# Substitutions in a minibinder against a heavy-metal-associated domain

The binder covered a helical face of its target, a heavy-metal-associated domain-containing protein, along with neighbouring loop residues. This surface combined small nonpolar side chains (proline, alanine and valine) with polar ones, including aspartate, histidine, asparagine and lysine.

Target sequence: MNKLIVLAALSLSTLAAHAEYNQVNMTVFGMDCAPCAHAIHVSMKGIQGVNKVDVDLNSGLVSIQLAVGNGAGMQQFNQAVEKNGFTHKDAKIVAKGKITGTADAPVFEVAGTNDRYSLSGSGTNVSSLLGKTVSITGTLPQAPKGKVPDTLKYDSISEAK

Starting binder, 69 residues: GLEEIERMIEELIEYLKENGISRSAIRLAEILLERVRNGEADEDFYDILTFMADRYSGVGDEFREAIAQ

Co-folded model of the target and the binder:
């Protein structure tokens, strides 16, 4: 018949939560010139929610600081590198989000985005964090061009208030 | 216009090649040229282009004038 009771639910985003990427540090290959660094800087700063961008030509490290409440996703950062002809490698992130999935297959969902990562890491029993909001520091491996990674190797994970 | 900007990018690329400037800079300029030819230029692209022209050839003001038209 009509099943529309949909719902709804959605709106509960609690409000006070700003669960999102806070920091993204990408390793980028191919930058050997000042205009190369400028191209990455301009392209990253053009992403809504990016607060500050630092590019280190010597190491190839691109550090991206994000504003609270941003909706930026990892694909946007990867595309900014790719559109200028460079190659991104792995990325280290600091982010807030929710643990979902199951105890055997936990997933980290970066809130405010469509980014979801299967978790891998050592030592921590993630099952006690299912359903909770957490802060994670971890590494995303290099993804193929046009793709984003689907796994996150966490270095630390803790429940966030 | 766009035709003037394309010619200026082509001249910049030739300048970079003749002076042995970074292969990455040449590749970046070639990507920017392709975007102009395909109608895909945007404000980030013009910022990058004028930065490159200022840095290597000293003609950034000419790019800025052509872009402002």
């Amino acid at each position: 018949m009509n099943k529309l009771i949909v719902l709804a639910a959605l709106s509960l985003s609690t409000l006070a939560a700003h669960a999102e990427y806070n920091q993204v540090n990408m390793t980028v290959f191919g930058m050997d010139c000042a205009p190369c660094a400028h191209a990455i800087h301009v392209s990253m700063k053009g992403i809504q929610g990016v607060n500050k961008v630092d590019v280190d030509l010597n190491s190839g490290l691109v550090s991206i600081q994000l504003a609270v409440g941003n909706g930026a996703g990892m694909q946007q950062f990867n595309q900014a590198v790719e559109k200028n002809g460079f190659t991104h490698k792995d990325a280290k992130i600091v982010a807030k989000g929710k643990i979902t999935g199951t105890a055997d297959a936990p997933v980290f969902e970066v809130a405010g985005t469509n980014d979801r990562y299967s978790l891998s890491g050592s030592g921590t029993n993630v099952s006690s964090l299912l359903g909770k909001t957490v802060s994670i520091t971890g590494t995303l491996p290099q993804a193929p061009k046009g793709k984003v990674p689907d796994t996150l190797k966490y270095d630390s994970i803790s429940e966030a208030k | 216009g766009l035709e003037e900007i394309e010619r200026m990018i082509e001249e910049l690329i030739e300048y970079l090649k003749e002076n042995g400037i970074s292969r990455s800079a040449i590749r970046l300029a070639e990507i920017l040229l392709e975007r102009v030819r395909n109608g895909e230029a945007d404000e980030d692209f013009y910022d990058i282009l004028t930065f490159m022209a200022d840095r290597y050839s000293g003609v950034g003001d000419e790019f800025r004038e052509a872009i402002a038209q």

Every structure and binding outcome described here was computed rather than measured.

At the start, the binder's helix 2 reached from target Asp32 to target Lys83, while helix 3 lay against target Pro35, His38 and Ala39. Each mutant was compared with the parent sequence, meaning the best design up to that point. Residues belong to the binder unless marked as the target's.

## Alanine 25 to glutamate, leucine 28 to phenylalanine, isoleucine 48 to glutamine

This mutant was a much poorer predicted binder. Glu25 and Phe28 touched more of the target, and Gln48 added hydrogen bonds to target Ala39, Ser43 and Asn84. However, Ser22, Ser24 and Arg27 lost hydrogen bonds to target Asp32, Gly30 and Gly85, respectively, suggesting that extra bulk displaced helix 2.

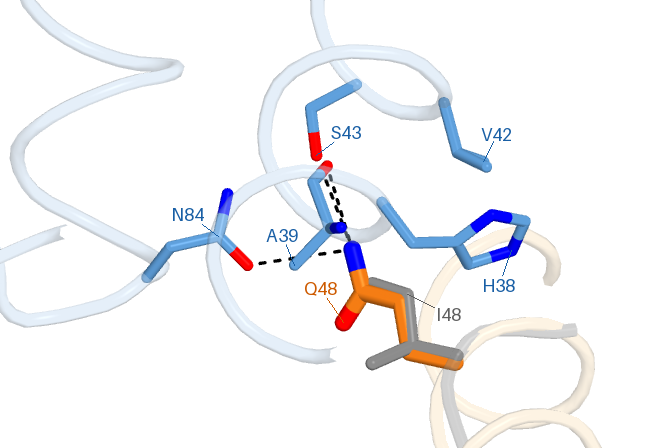
Isoleucine 48 to glutamine near target Ala39, Ser43 and Asn84, with the old side chain gray, the new one orange and target residues blue. Dashes in these pictures mark polar contacts in a single prediction; the text follows the consensus of the predictions, so the two can differ.

## Aspartate 44 to tyrosine, aspartate 47 to serine, tyrosine 56 to isoleucine

Predicted binding was reduced. Ser47 kept the hydrogen bond to target His38, and Ile56 still met target Pro35. Tyr44 reached target Gly46 but gave up aspartate's salt bridge to target Lys83, a possible cause of the decline.

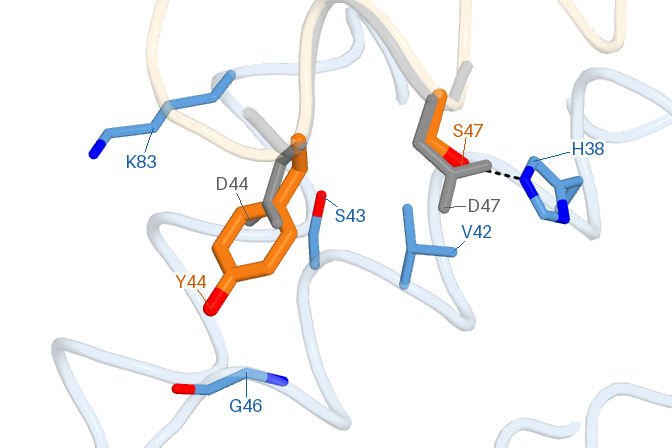
Aspartate 44 to tyrosine and aspartate 47 to serine, near target His38, Gly46 and Lys83.

## Phenylalanine 51 to isoleucine

This helix 3 substitution was predicted to be very harmful. Phe51 had covered target Ala34, Pro35 and His38, whereas isoleucine reached only the last two. A flat ring probably fitted against proline and histidine better than a short, branched chain.

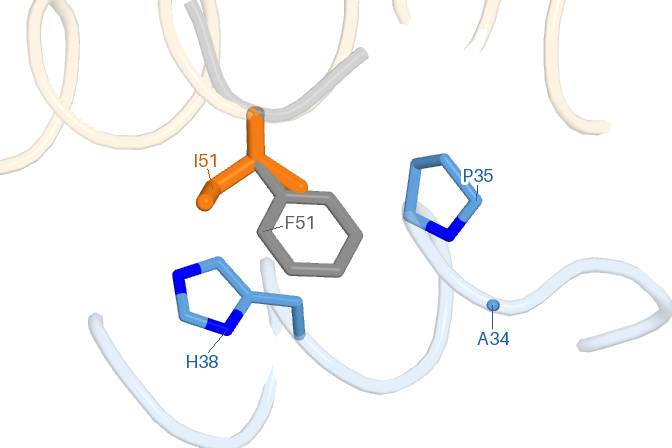
Phenylalanine 51 to isoleucine, beside target Ala34, Pro35 and His38.

## Arginine 35 to phenylalanine, methionine 52 to tryptophan

The pair greatly reduced predicted binding. Arg35 had hydrogen-bonded to the backbone of target Lys83, and Met52 had rested on target Pro35. The mutant could not be placed reliably, so its contacts offered no explanation.

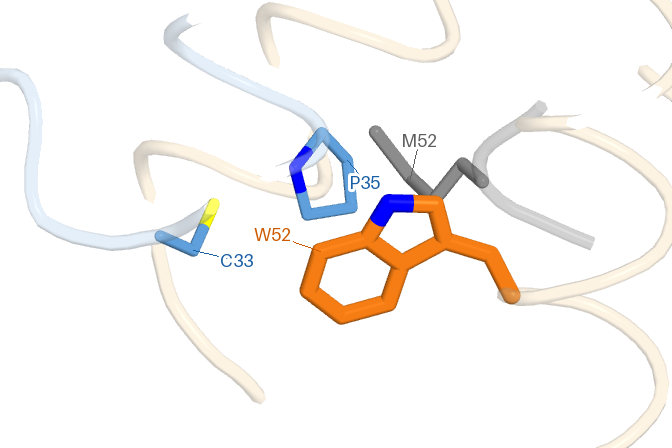
Methionine 52 to tryptophan, near target Cys33 and Pro35.

## Isoleucine 31 to threonine

This mutant was a better predicted binder and became the parent sequence. On helix 2, Ile31 had only grazed target Lys83, Asn84 and Gly85, whereas threonine settled against that asparagine. A smaller, polar side chain may have suited this polar edge. Elsewhere, Leu28 gained contact with target Pro35 and Asp44 hydrogen-bonded to target Ser43, although Phe51 lost target Ala34.

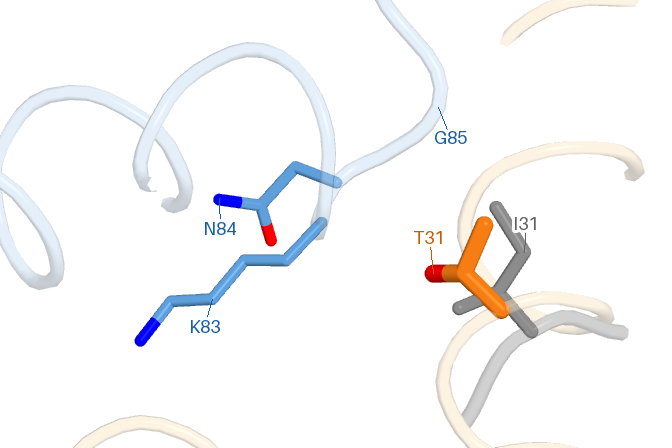
Isoleucine 31 to threonine, beside target Lys83, Asn84 and Gly85.

## Arginine 35 to threonine, arginine 55 to valine

Predicted binding was essentially unchanged, and neither substitution was kept. Thr35 removed a positive charge near target Lys83, while Val55 retained contact with target Pro35 but lost target Ala34. Neither arginine appeared essential.

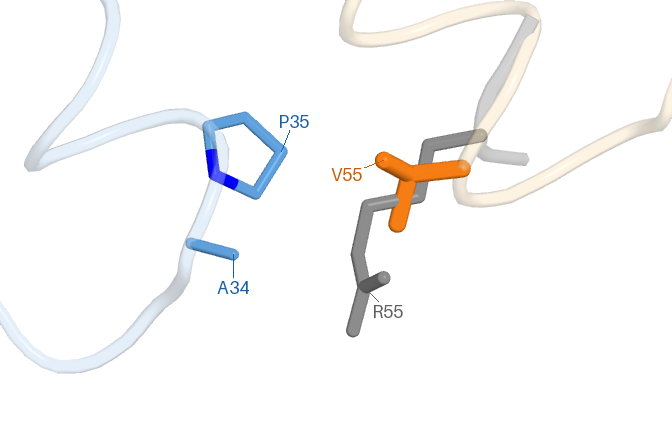
Arginine 55 to valine, near target Ala34 and Pro35.

## Phenylalanine 51 to methionine

Methionine gave a poorer predicted binder. It touched target Pro35 and His38, as phenylalanine had, and added target Ala34. The ring's shape and rigidity therefore seemed to matter more than reaching that alanine.

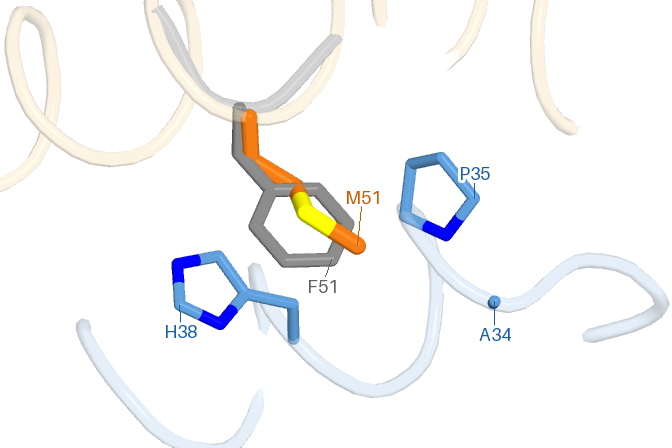
Phenylalanine 51 to methionine, beside target Ala34, Pro35 and His38.

## Alanine 25 to threonine, arginine 55 to valine, tyrosine 56 to alanine

Together these were predicted to be harmless, but were not carried forward. Position 25 still only brushed target Cys33. Val55 lost target Ala34, Ala56 lost target Pro35, and Ser22 lost its hydrogen bond to target Asp32. New packing between Ile48 and target Val42 may have compensated.

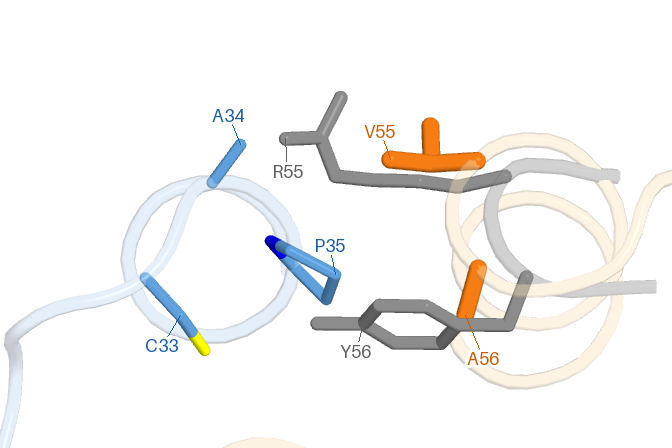
Arginine 55 to valine and tyrosine 56 to alanine, near target Cys33, Ala34 and Pro35.

## Serine 24 to tryptophan, arginine 27 to glycine, phenylalanine 51 to glutamine

Predicted binding was sharply reduced, and no dependable arrangement of the complex emerged. Arg27 had only skimmed target Gly85, but glycine could have loosened helix 2. Losing the Phe51 ring, or the serine that hydrogen-bonded to target Gly30 and Asp32, may also have contributed.

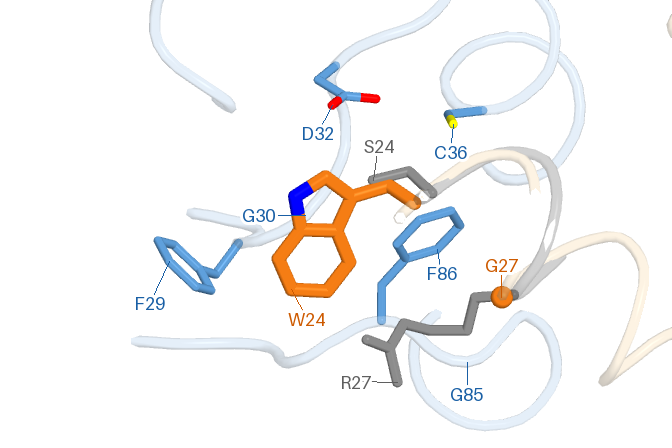
Serine 24 to tryptophan and arginine 27 to glycine, near target Gly30, Asp32 and Gly85.

## Isoleucine 21 to glutamate, phenylalanine 63 to valine

This pair was predicted to be helpful, and both joined Thr31 in the parent sequence. Neither position 21, in a loop, nor position 63, on helix 4, touched the target consistently before or after. The contacts did not explain the gain.

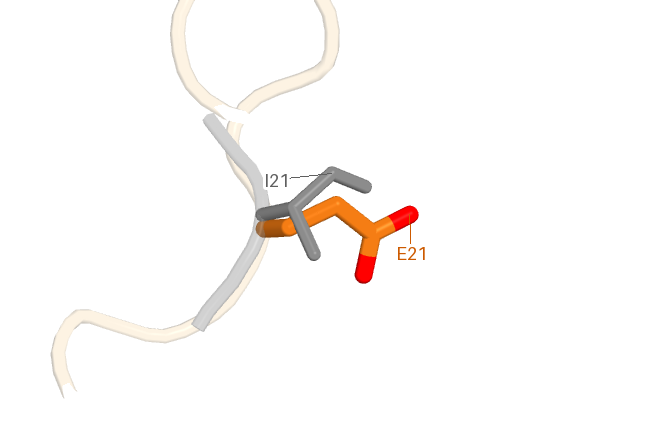
Isoleucine 21 to glutamate, with no target residue close enough to draw.

## Valine 59 to leucine

Leucine left predicted binding about the same, so the parent sequence stood. Neither side chain at this helix 4 position made lasting contact with the target.

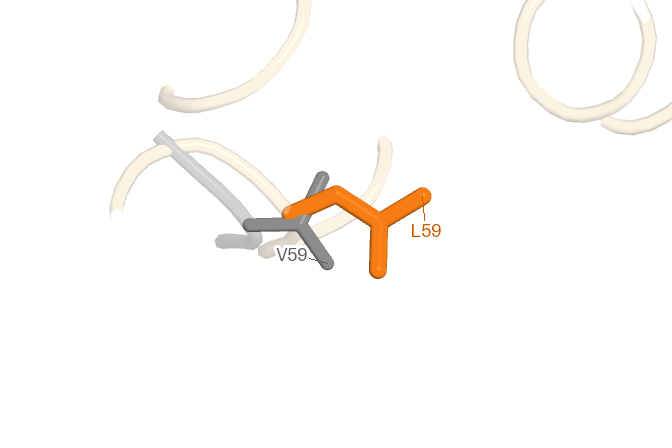
Valine 59 to leucine, with no target residue close enough to draw.

## Isoleucine 48 to leucine, phenylalanine 51 to methionine, tyrosine 56 to leucine

The result was a far poorer predicted binder. All three helix 3 positions kept their partners, and Leu48 added target Pro35, but Asp44 lost its links to target Ser43 and Lys83. That loss may have compounded the cost already seen for Met51.

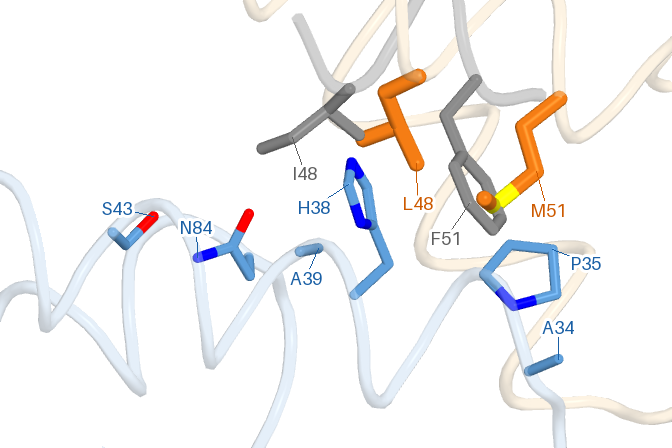
Isoleucine 48 to leucine and phenylalanine 51 to methionine, near target Pro35, His38 and Ala39.

## Serine 24 to tyrosine, phenylalanine 51 to leucine, tyrosine 56 to tryptophan

This combination was predicted to be very harmful. Tyr24 lay against target Gly30, Asp32 and Phe86 without serine's hydrogen bonds. Leu51 kept phenylalanine's partners, and Trp56 added target Cys33. Extra packing apparently could not replace those hydrogen bonds and the Phe51 ring.

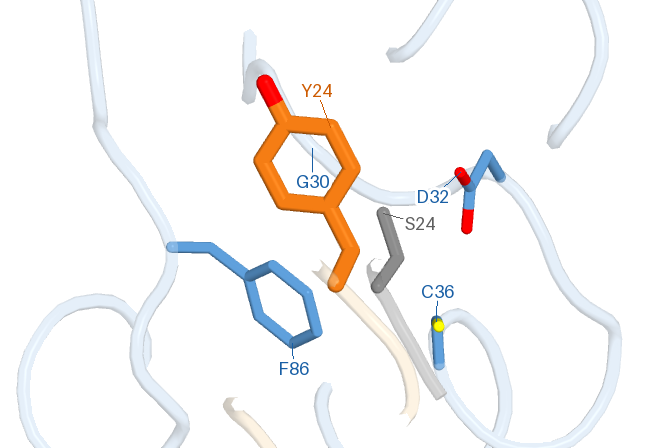
Serine 24 to tyrosine, beside target Gly30, Asp32 and Phe86.

## Arginine 35 to phenylalanine, phenylalanine 51 to leucine

Predicted binding was greatly reduced, and the binder's placement became uncertain. Removing the ring from target Pro35 and His38 was a plausible cause, but Phe35, replacing the arginine near target Lys83, could have shared responsibility.

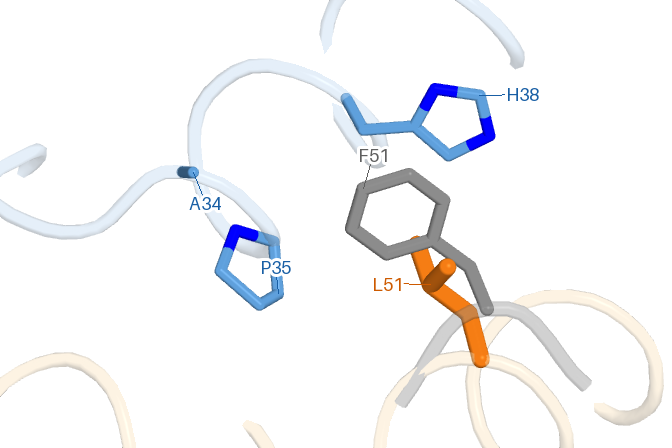
Phenylalanine 51 to leucine, near target Ala34, Pro35 and His38.

## Methionine 8 to leucine, arginine 55 to tyrosine, valine 59 to leucine

Predicted binding improved, and all three entered the parent sequence. Tyr55 covered target Ala34 and Pro35, where arginine had met only the proline, while Met52 lost its contact with that proline. Leu8, on helix 1, and Leu59 made no stable target contact. The new ring may have suited this nonpolar patch, but it was never tested alone.

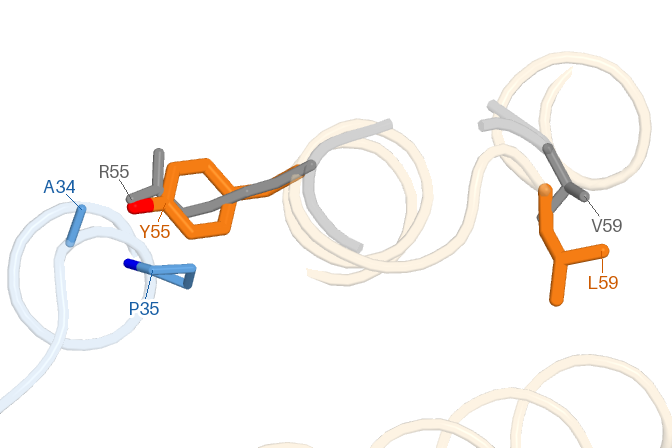
Arginine 55 to tyrosine and valine 59 to leucine, with target Ala34 and Pro35.

## Leucine 28 to phenylalanine, arginine 35 to glutamate

This mutant was a poorer predicted binder. Phe28 gained target Cys36 and Phe86 but lost target Pro35. Despite its complementary charge, Glu35 scarcely reached target Lys83, which exchanged its salt bridge with Asp44 for one with Asp42. Asp44 also lost target Ser43, so the larger ring may have shifted the interface.

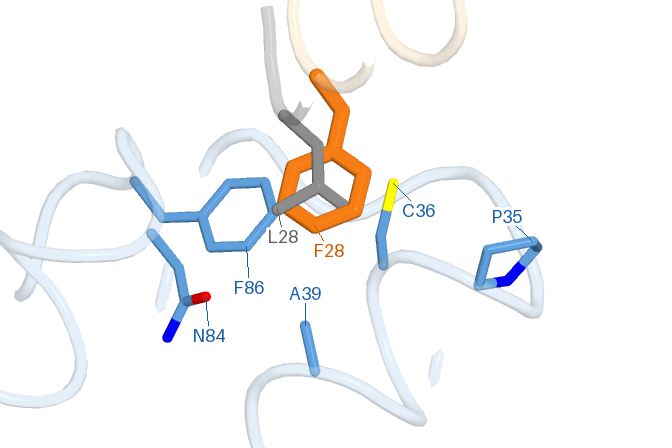
Leucine 28 to phenylalanine, among target Pro35, Cys36, Ala39, Asn84 and Phe86.

## The final design

The best design, a far better predicted binder than the start, carried Leu8, Glu21, Thr31, Tyr55, Leu59 and Val63.

Final sequence: GLEEIERLIEELIEYLKENGESRSAIRLAETLLERVRNGEADEDFYDILTFMADYYSGLGDEVREAIAQ

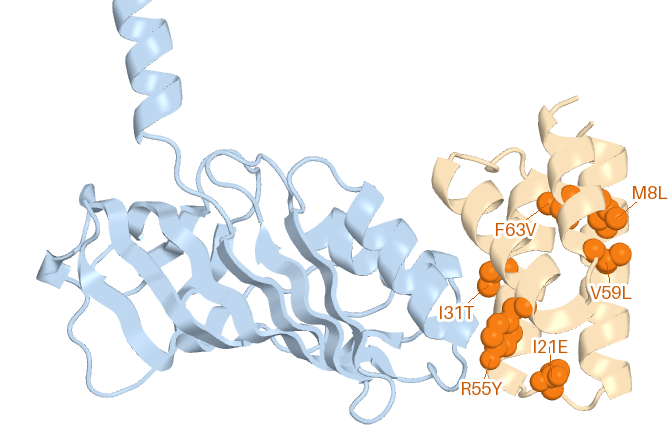
The final complex, with the target pale blue, the binder pale orange and side chains differing from the start as orange spheres.

## What this target wants

The predictions favored a nonpolar centre over target Pro35, His38 and Ala39: phenylalanine at 51, with leucine at 28 and isoleucine at 48. Phe51 had the clearest support, since every mutant replacing it fared worse. Tyrosines at 55 and 56 extended this cover, although smaller residues were tolerated there.

Around that centre, the predictions favored compact polar side chains: Ser24 for target Gly30 and Asp32, Thr31 for target Asn84, Asp44 for target Ser43 and Lys83, and Asp47 for target His38. They argued against replacing Phe51 and against aromatic residues at 24, 28, 35 and 44, although those aromatics were tested only alongside other substitutions.